The starting design is an antibody Fv that sits against a helical face of CowN, an N(2)-fixation sustaining protein from Campylobacterales.

Target: MSSIFINKGVEMMESEKSGGMDRYVTFERIDCFKNAHEVVSNALRVLEANPEMKNPFWEKFCSKIPDSFYSYTPQEDLLYLVCANVFYLEELFDEAEDEEGQAIMSRCEFECC

Starting design: VH: QVQLVQSGAEVRKPGASVKVSCKASGDTSSYDIISWVRQAPGQGLEWMGSISTDSGRIAYAQKFQGRVTITADESTSTAYMELSSLRSEDTAIYYCARLYYSKAAYDSWGKGTLVTVSS VL: DIQMTQSPSTLSASIGDRVTITCRASEGIFRKLAWYQQKPGKAPKLLIYKSKKLNSGAPSRFSGSGSGTDFTLTISSLQPDDFATYYCQQSLTKPHTFGGGTKLEIK

Structure prediction before any mutation:
Amino acid sequence: MSSIFINKGVEMMESEKSGGMDRYVTFERIDCFKNAHEVVSNALRVLEANPEMKNPFWEKFCSKIPDSFYSYTPQEDLLYLVCANVFYLEELFDEAEDEEGQAIMSRCEFECC
Amino acid sequence: QVQLVQSGAEVRKPGASVKVSCKASGDTSSYDIISWVRQAPGQGLEWMGSISTDSGRIAYAQKFQGRVTITADESTSTAYMELSSLRSEDTAIYYCARLYYSKAAYDSWGKGTLVTVSS
Amino acid sequence: DIQMTQSPSTLSASIGDRVTITCRASEGIFRKLAWYQQKPGKAPKLLIYKSKKLNSGAPSRFSGSGSGTDFTLTISSLQPDDFATYYCQQSLTKPHTFGGGTKLEIK
Repeated sequence: MSSIFINKGVEMMESEKSGGMDRYVTFERIDCFKNAHEVVSNALRVLEANPEMKNPFWEKFCSKIPDSFYSYTPQEDLLYLVCANVFYLEELFDEAEDEEGQAIMSRCEFECC
Repeated sequence: QVQLVQSGAEVRKPGASVKVSCKASGDTSSYDIISWVRQAPGQGLEWMGSISTDSGRIAYAQKFQGRVTITADESTSTAYMELSSLRSEDTAIYYCARLYYSKAAYDSWGKGTLVTVSS
Repeated sequence: DIQMTQSPSTLSASIGDRVTITCRASEGIFRKLAWYQQKPGKAPKLLIYKSKKLNSGAPSRFSGSGSGTDFTLTISSLQPDDFATYYCQQSLTKPHTFGGGTKLEIK
């Protein structure tokens, strides 16, 4: 398991209003779900590489990462987590001077949120 | 570095349409946001609309809604802006610009396309 | 739409002066603010992004500050190459609106 302070507790995923999207728009949802997965992957990498940036906010954030992230089946619950935390994620990548994270987060914000 | 090459100057009469092209070359991106910005003589910069070449998502400024059509051809890395029902006040230089996600800002600009609308 | 108000609209200054241009957003835009320089007949050129970050190739005498609604571009010691028009722009929401511009002229 990663050293990035992910809580293993069983946490029920929050029911999101995003249900009801037509399956014919799967390309758009799949792209945004993949973008959200990349954002969270990069955030965890930055936190692991920069332990001094860990704090109670990021501990709580990590505890809310849905099972869809860990099973590599990103869906609406993961995108919701990312979009609810855009500005914290941007600050994380800015402080770490992580260009990849900055680009992925901005792309997700502009295209998916 | 992305280079944005725009089509040449255009002259049109009121009521006509004009279509300006913007070809990206060099470090092309499959997920760029290309935006169109115009500048009338002696005036400031005015954002008109954008297209994400990754998702195809389009946005227009309300002022141009219904008159502007932005499209892209990914196979040629070219974006297009068409402005219809032209008026004399549409005389301007039309720029395309690429938003760089990591900067959240427009760091590549075409040289501009002069569109002159006169009777 | 988010309106961007620049001041002053015209600024006269001498070589060597410290110059400050301001930009105000009609609502909070966090740090989603860029500054552009434009010379006559040329496309705009990015100087500052994310409110404070100096773009590659921009002279170090340029600096930006601010967050939320109030932003400032500063030129620490004005050079002949700096006489141009400056625009701020927000990129939080579309349309990505520009300020009205500040024309910096030789005194």

Heavy- and light-chain residues are marked H: and L:, numbered sequentially along each chain, and target residues have no prefix. All structures and changes in binding here come from computation, not experiment.

H:Y101 in CDR-H3 lies across A103, S106, R107 and F110, hydrogen-bonding to E111 and, through its backbone, to S106. H:I33, H:L99 and H:A104 also touch F110. In CDR-H2, H:S52, H:S55 and H:R57 hydrogen-bond to E111, while H:D54 pairs with R107. L:F30 rests on F87, and salt bridges join L:R31 to E91, L:K32 to E90 and E109, and L:K50 to D94. This design is the first baseline, the best so far, against which a candidate is compared.

What do H:L99->M and H:Y101->F do in CDR-H3? Predicted affinity falls, and the candidate cannot be placed reliably. Phenylalanine keeps the ring but lacks the hydroxyl suited to bonding with E111, and methionine reshapes a contact with F110. Either could be responsible.

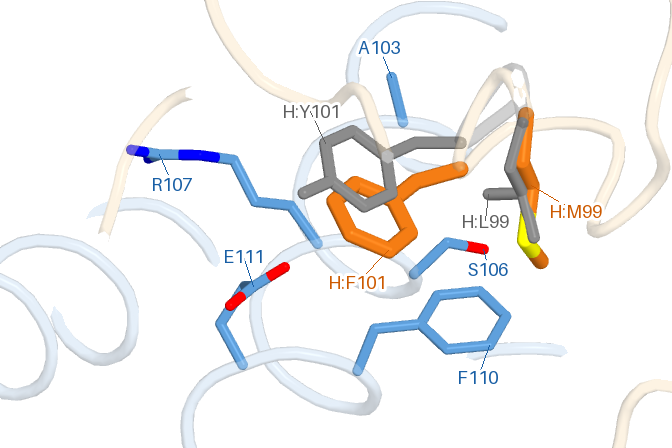
H:Y101->F and H:L99->M, overlaid on the earlier pose near F110 and E111, with old side chains gray, new ones orange and target residues blue. Dashes in these pictures mark polar contacts in a single prediction; the text follows the consensus of the predictions, so the two can differ.

How does H:D54->S fare together with L:F30->R in CDR-L1? Predicted binding is stronger, and both enter the baseline. The arginine still lies against F87 and adds salt bridges to E90 and E109, a plausible gain on this acidic surface. The serine gives up the salt bridge to R107, but as the pose shifts H:D32 takes it over, and H:Y100 bonds to E99.

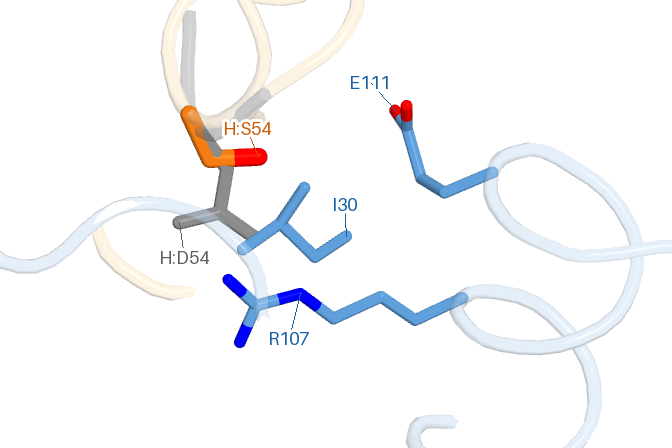
H:D54->S beside I30, R107 and E111.

What follows from H:S52->I with L:K32->R? Predicted affinity is about level, so the baseline stays. Arginine preserves the pairing with E90 and E109 and also touches F110. Isoleucine leans on E111 but cannot hydrogen-bond as serine did, and the links from H:S55 to E111, H:D32 to R107 and H:Y100 to E99 vanish. Gains and losses may cancel.

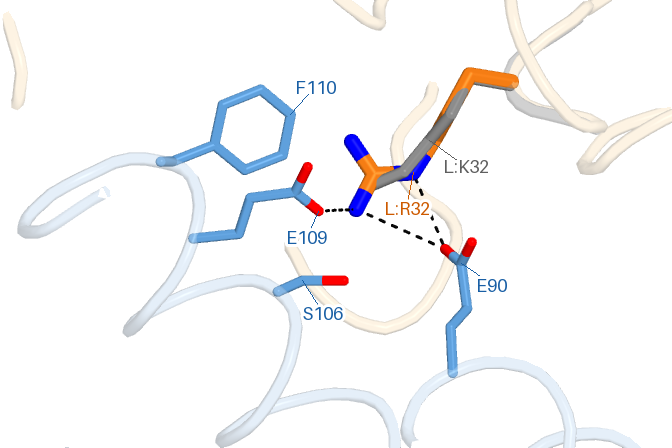
L:K32->R near E90, E109 and F110, with the old binder overlaid on the new pose.

Suppose the substitutions are H:S52->L and H:Y101->L? Predicted binding weakens. H:L101 keeps the contacts with A103, S106 and R107 but reaches neither F110 nor E111. H:L52 touches both, yet two hydrogen bonds to E111 are gone, and nonpolar side chains are probably poor partners for its carboxylate.

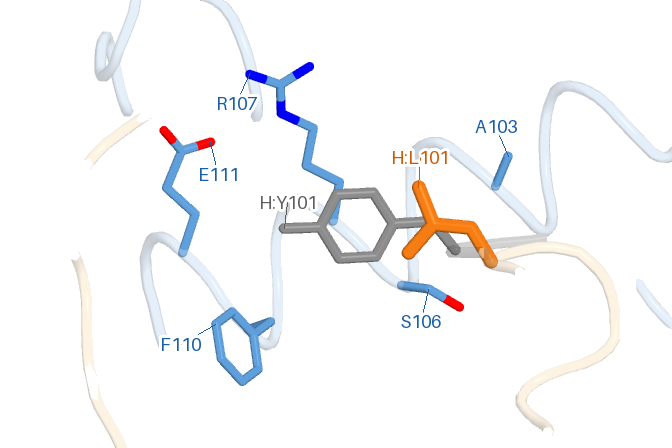
H:Y101->L beside A103, S106, R107, F110 and E111.

What about H:S52->M, H:S55->N and H:Y101->P together? Predicted affinity drops sharply, with no dependable pose. All three original side chains hydrogen-bonded to E111. Proline also lacks both the aromatic ring and a backbone NH, so it may disturb the loop's fit against S106.

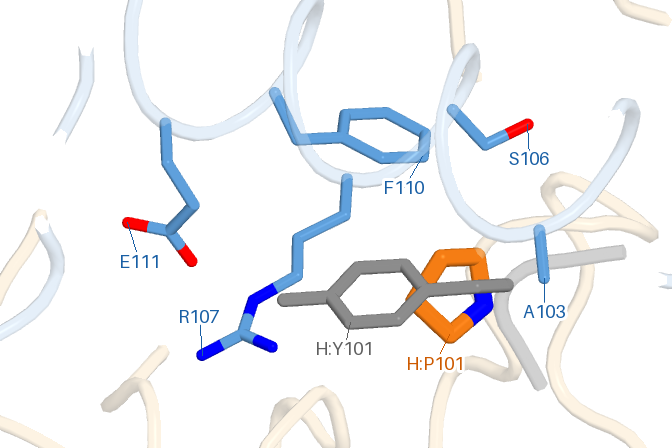
H:Y101->P, overlaid on the earlier pose near S106, F110 and E111.

How does L:K32->R perform alongside L:K94->F in CDR-L3? Predicted affinity rises, and this pair joins the baseline. L:R32 holds the same salt bridges as lysine. L:K94 had no lasting contact, whereas phenylalanine meets F5, as do H:R57 and H:A59 in the shifted pose. This new cluster is a likely contributor, though neither substitution is tested alone.

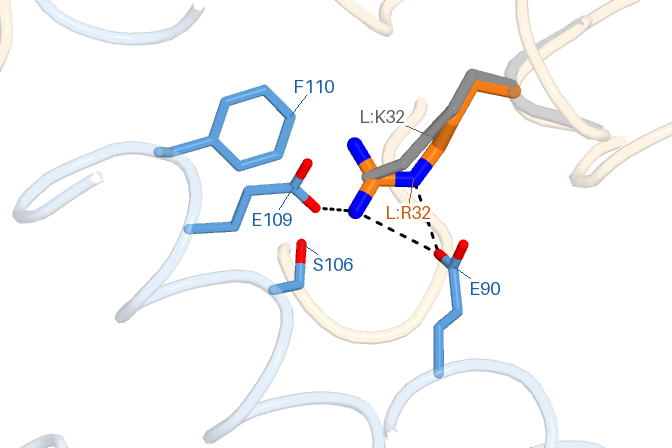
L:K32->R near E90 and E109, with the old binder overlaid on the new pose.

What happens with H:T53->G and L:F94->K? The candidate has weaker predicted binding. The lysine only grazes F110, the contacts of position 94 and H:R57 with F5 disappear, and salt bridges to R107 and E111 are lost. That supports a role for the phenylalanine, although glycine, making no steady contact itself, could loosen CDR-H2.

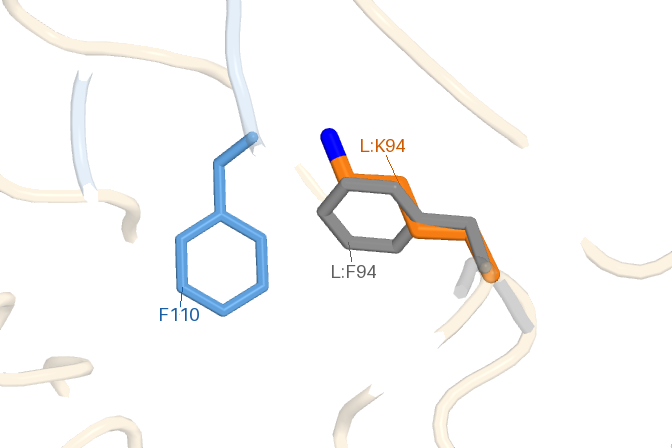
L:F94->K near F110, with the old binder overlaid on the new pose.

Where do H:S55->F and L:R30->K lead? Predicted binding is much weaker, and the binder's placement is uncertain. Serine fitted against I30 while bonding to E111; a bulky ring cannot make that bond and may crowd the site. Lysine keeps the charge but may bridge E90 and E109 less readily than arginine.

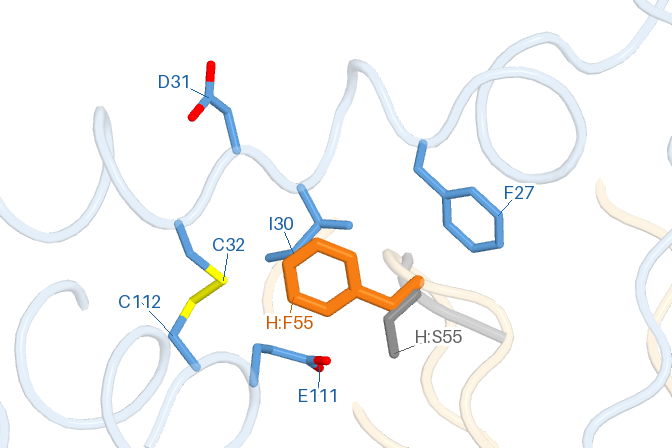
H:S55->F, overlaid on the earlier pose near F27, I30 and E111.

What is the effect of H:T53->M with H:Y101->I? There is a large fall in predicted affinity, and no trustworthy pose emerges. H:T53 had no steady partner, so suspicion falls mainly on isoleucine, which lacks tyrosine's reach and its hydroxyl for E111.

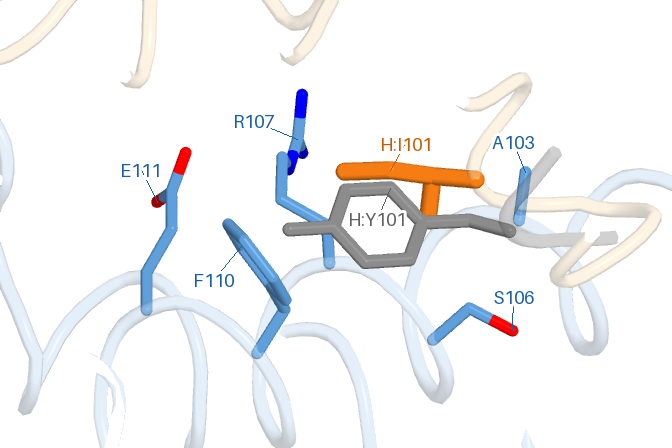
H:Y101->I with A103, S106, R107, F110 and E111.

How do H:R57->K, H:I58->T and H:Y101->M work out? Predicted affinity falls steeply. Methionine, like leucine, keeps A103, S106 and R107 but misses F110 and E111. H:K57 bonds to the backbone of F110 and E111, without arginine's salt bridge or F5 contact, and position 58 no longer brushes F5. H:S52 and H:S55 also let go of E111, so the collapse of that network may explain the loss.

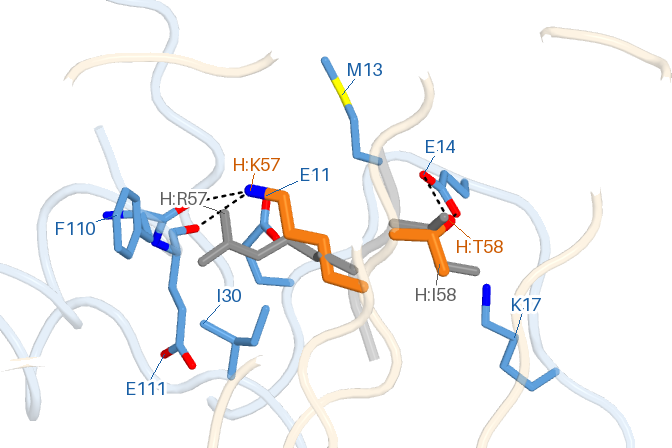
H:R57->K and H:I58->T near I30, F110 and E111, with the old binder overlaid on the new pose.

What if the light chain takes L:R32->T and L:T93->K? Predicted binding is far weaker, and the pose is unresolved. Short, neutral threonine cannot replace the salt bridges to E90 and E109. Position 93 only skimmed S2, making the lost arginine the likelier cause.

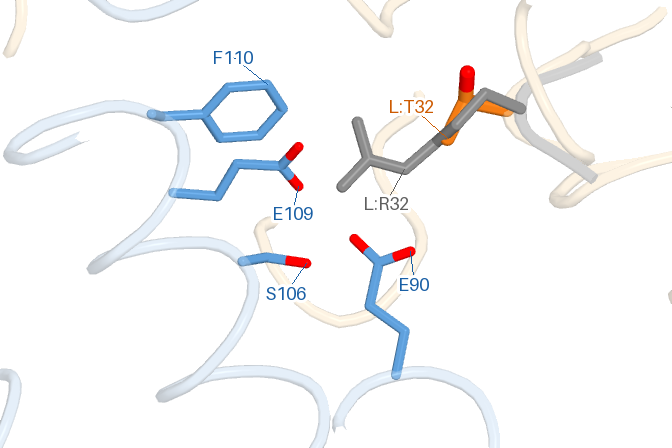
L:R32->T with E90, S106, E109 and F110.

What comes of H:D32->S with H:S54->D? Predicted affinity hardly moves, and the baseline is retained. The salt bridge to R107 passes from position 32 to 54, as does an unfavorable closeness to E111. H:D54 loses serine's bond to E111 but touches I30 and bonds backbone to backbone with E28. Apparently either aspartate can serve R107.

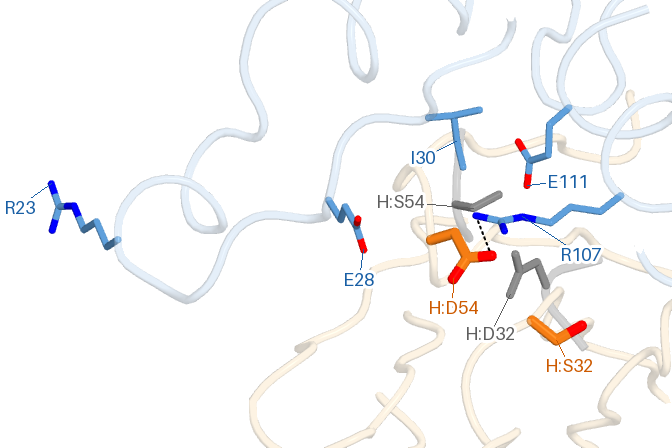
H:S54->D and H:D32->S near E28, I30, R107 and E111.

How does the binder respond to H:I33->V and H:L99->P? A large loss in predicted affinity results, with no convincing pose. Both original residues pressed against F110. Valine shortens one contact, and proline may both shrink the other and distort the base of CDR-H3.

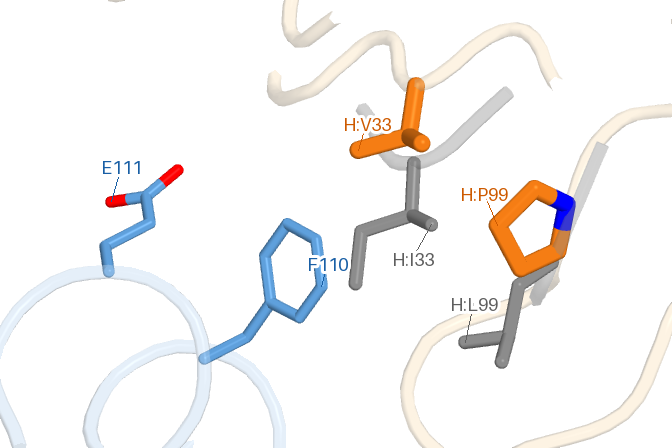
H:I33->V and H:L99->P with F110 and E111.

What do H:Y100->F and L:R30->A bring? Predicted binding becomes much weaker, and no pose is well defined. Phenylalanine cannot keep the hydrogen bond to E99, while alanine removes the charge facing E90 and E109 and most of the surface against F87. The alanine is the more drastic change, but their effects cannot be separated.

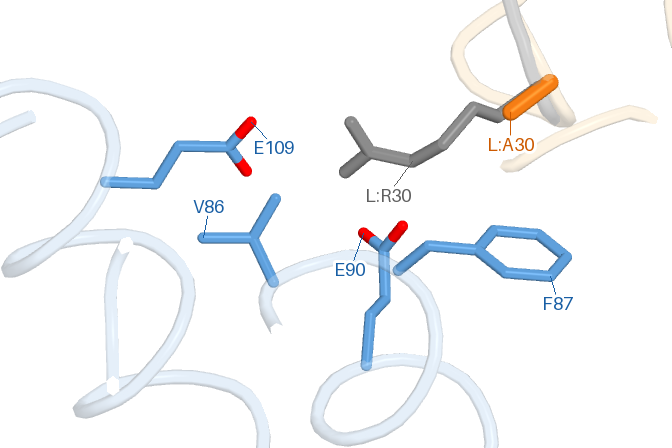
L:R30->A, overlaid on the earlier pose near F87, E90 and E109.

What about H:S54->D, H:A104->L and, in CDR-L2, L:K53->R? Predicted affinity rises, and all three are carried forward. L:K53 scarcely reached D94, but arginine bonds to its backbone and forms a salt bridge with E97, plausibly the main gain. H:D54 takes over R107 from H:D32, and H:L104 only grazes E90 and S106. H:R57 and H:A59 move off F5.

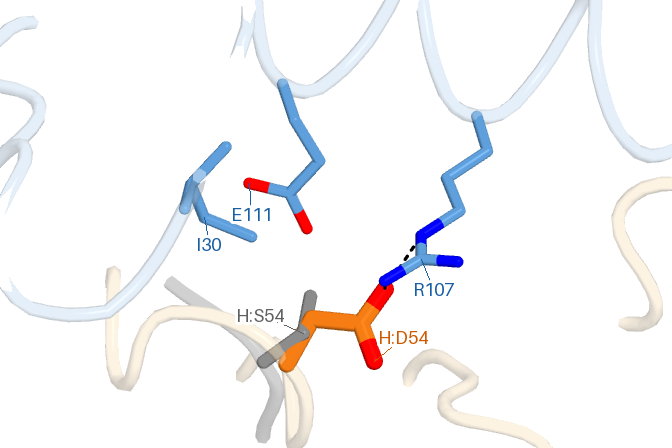
H:S54->D near I30, R107 and E111, with the old binder overlaid on the new pose.

How does H:R57->K fare with H:Y100->K? Predicted binding strengthens, making this the baseline. H:K57 gives up the salt bridge to E111 but bonds to its backbone and touches F5. H:Y100 had by now lost steady contact; lysine just reaches E99, where its charge may help, and H:S102 gains contacts with E99 and Q102. The earlier loss with H:K57 may therefore stem from its companion substitutions.

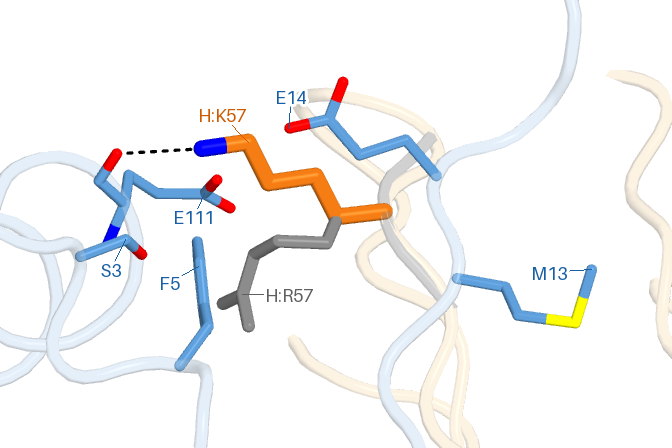
H:R57->K near F5 and E111, with the old binder overlaid on the new pose.

This last candidate is the best overall, with far stronger predicted binding than the start and a confidently modelled interface. It carries H:R57->K, H:Y100->K, H:A104->L, L:F30->R, L:K32->R, L:K53->R and L:K94->F, with H:D54 restored.

Final design: VH: QVQLVQSGAEVRKPGASVKVSCKASGDTSSYDIISWVRQAPGQGLEWMGSISTDSGKIAYAQKFQGRVTITADESTSTAYMELSSLRSEDTAIYYCARLKYSKLAYDSWGKGTLVTVSS VL: DIQMTQSPSTLSASIGDRVTITCRASEGIRRRLAWYQQKPGKAPKLLIYKSKRLNSGAPSRFSGSGSGTDFTLTISSLQPDDFATYYCQQSLTFPHTFGGGTKLEIK

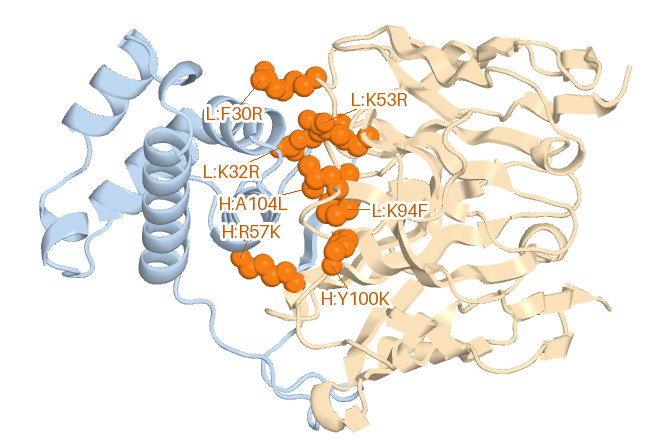
The final complex, with the target pale blue, the binder pale orange and side chains that differ from the start as orange spheres.

Although substitutions always come in groups, the predictions favor a consistent pattern. Tyrosine at H:101 spans the helix from A103 to E111, and every candidate replacing it has weaker predicted binding. Small hydroxyl side chains at H:52 and H:55 suit E111, an aspartate at H:54 or H:32 suits R107, and nonpolar H:I33 covers F110. An aromatic residue at L:94 finds hydrophobic partners, first F5 and finally V10 and F110.

The acidic surface favors positive side chains: L:R32 for E90 and E109, L:R31 for E91 or E95, L:K50 for D94 and L:R53 for E97. Arginine is also favored at L:30, though in the final pose it only rests on F87. The predictions argue against removing charge at L:30 or L:32, putting bulky nonpolar groups in place of the serines around E111, and placing proline at H:99 or H:101.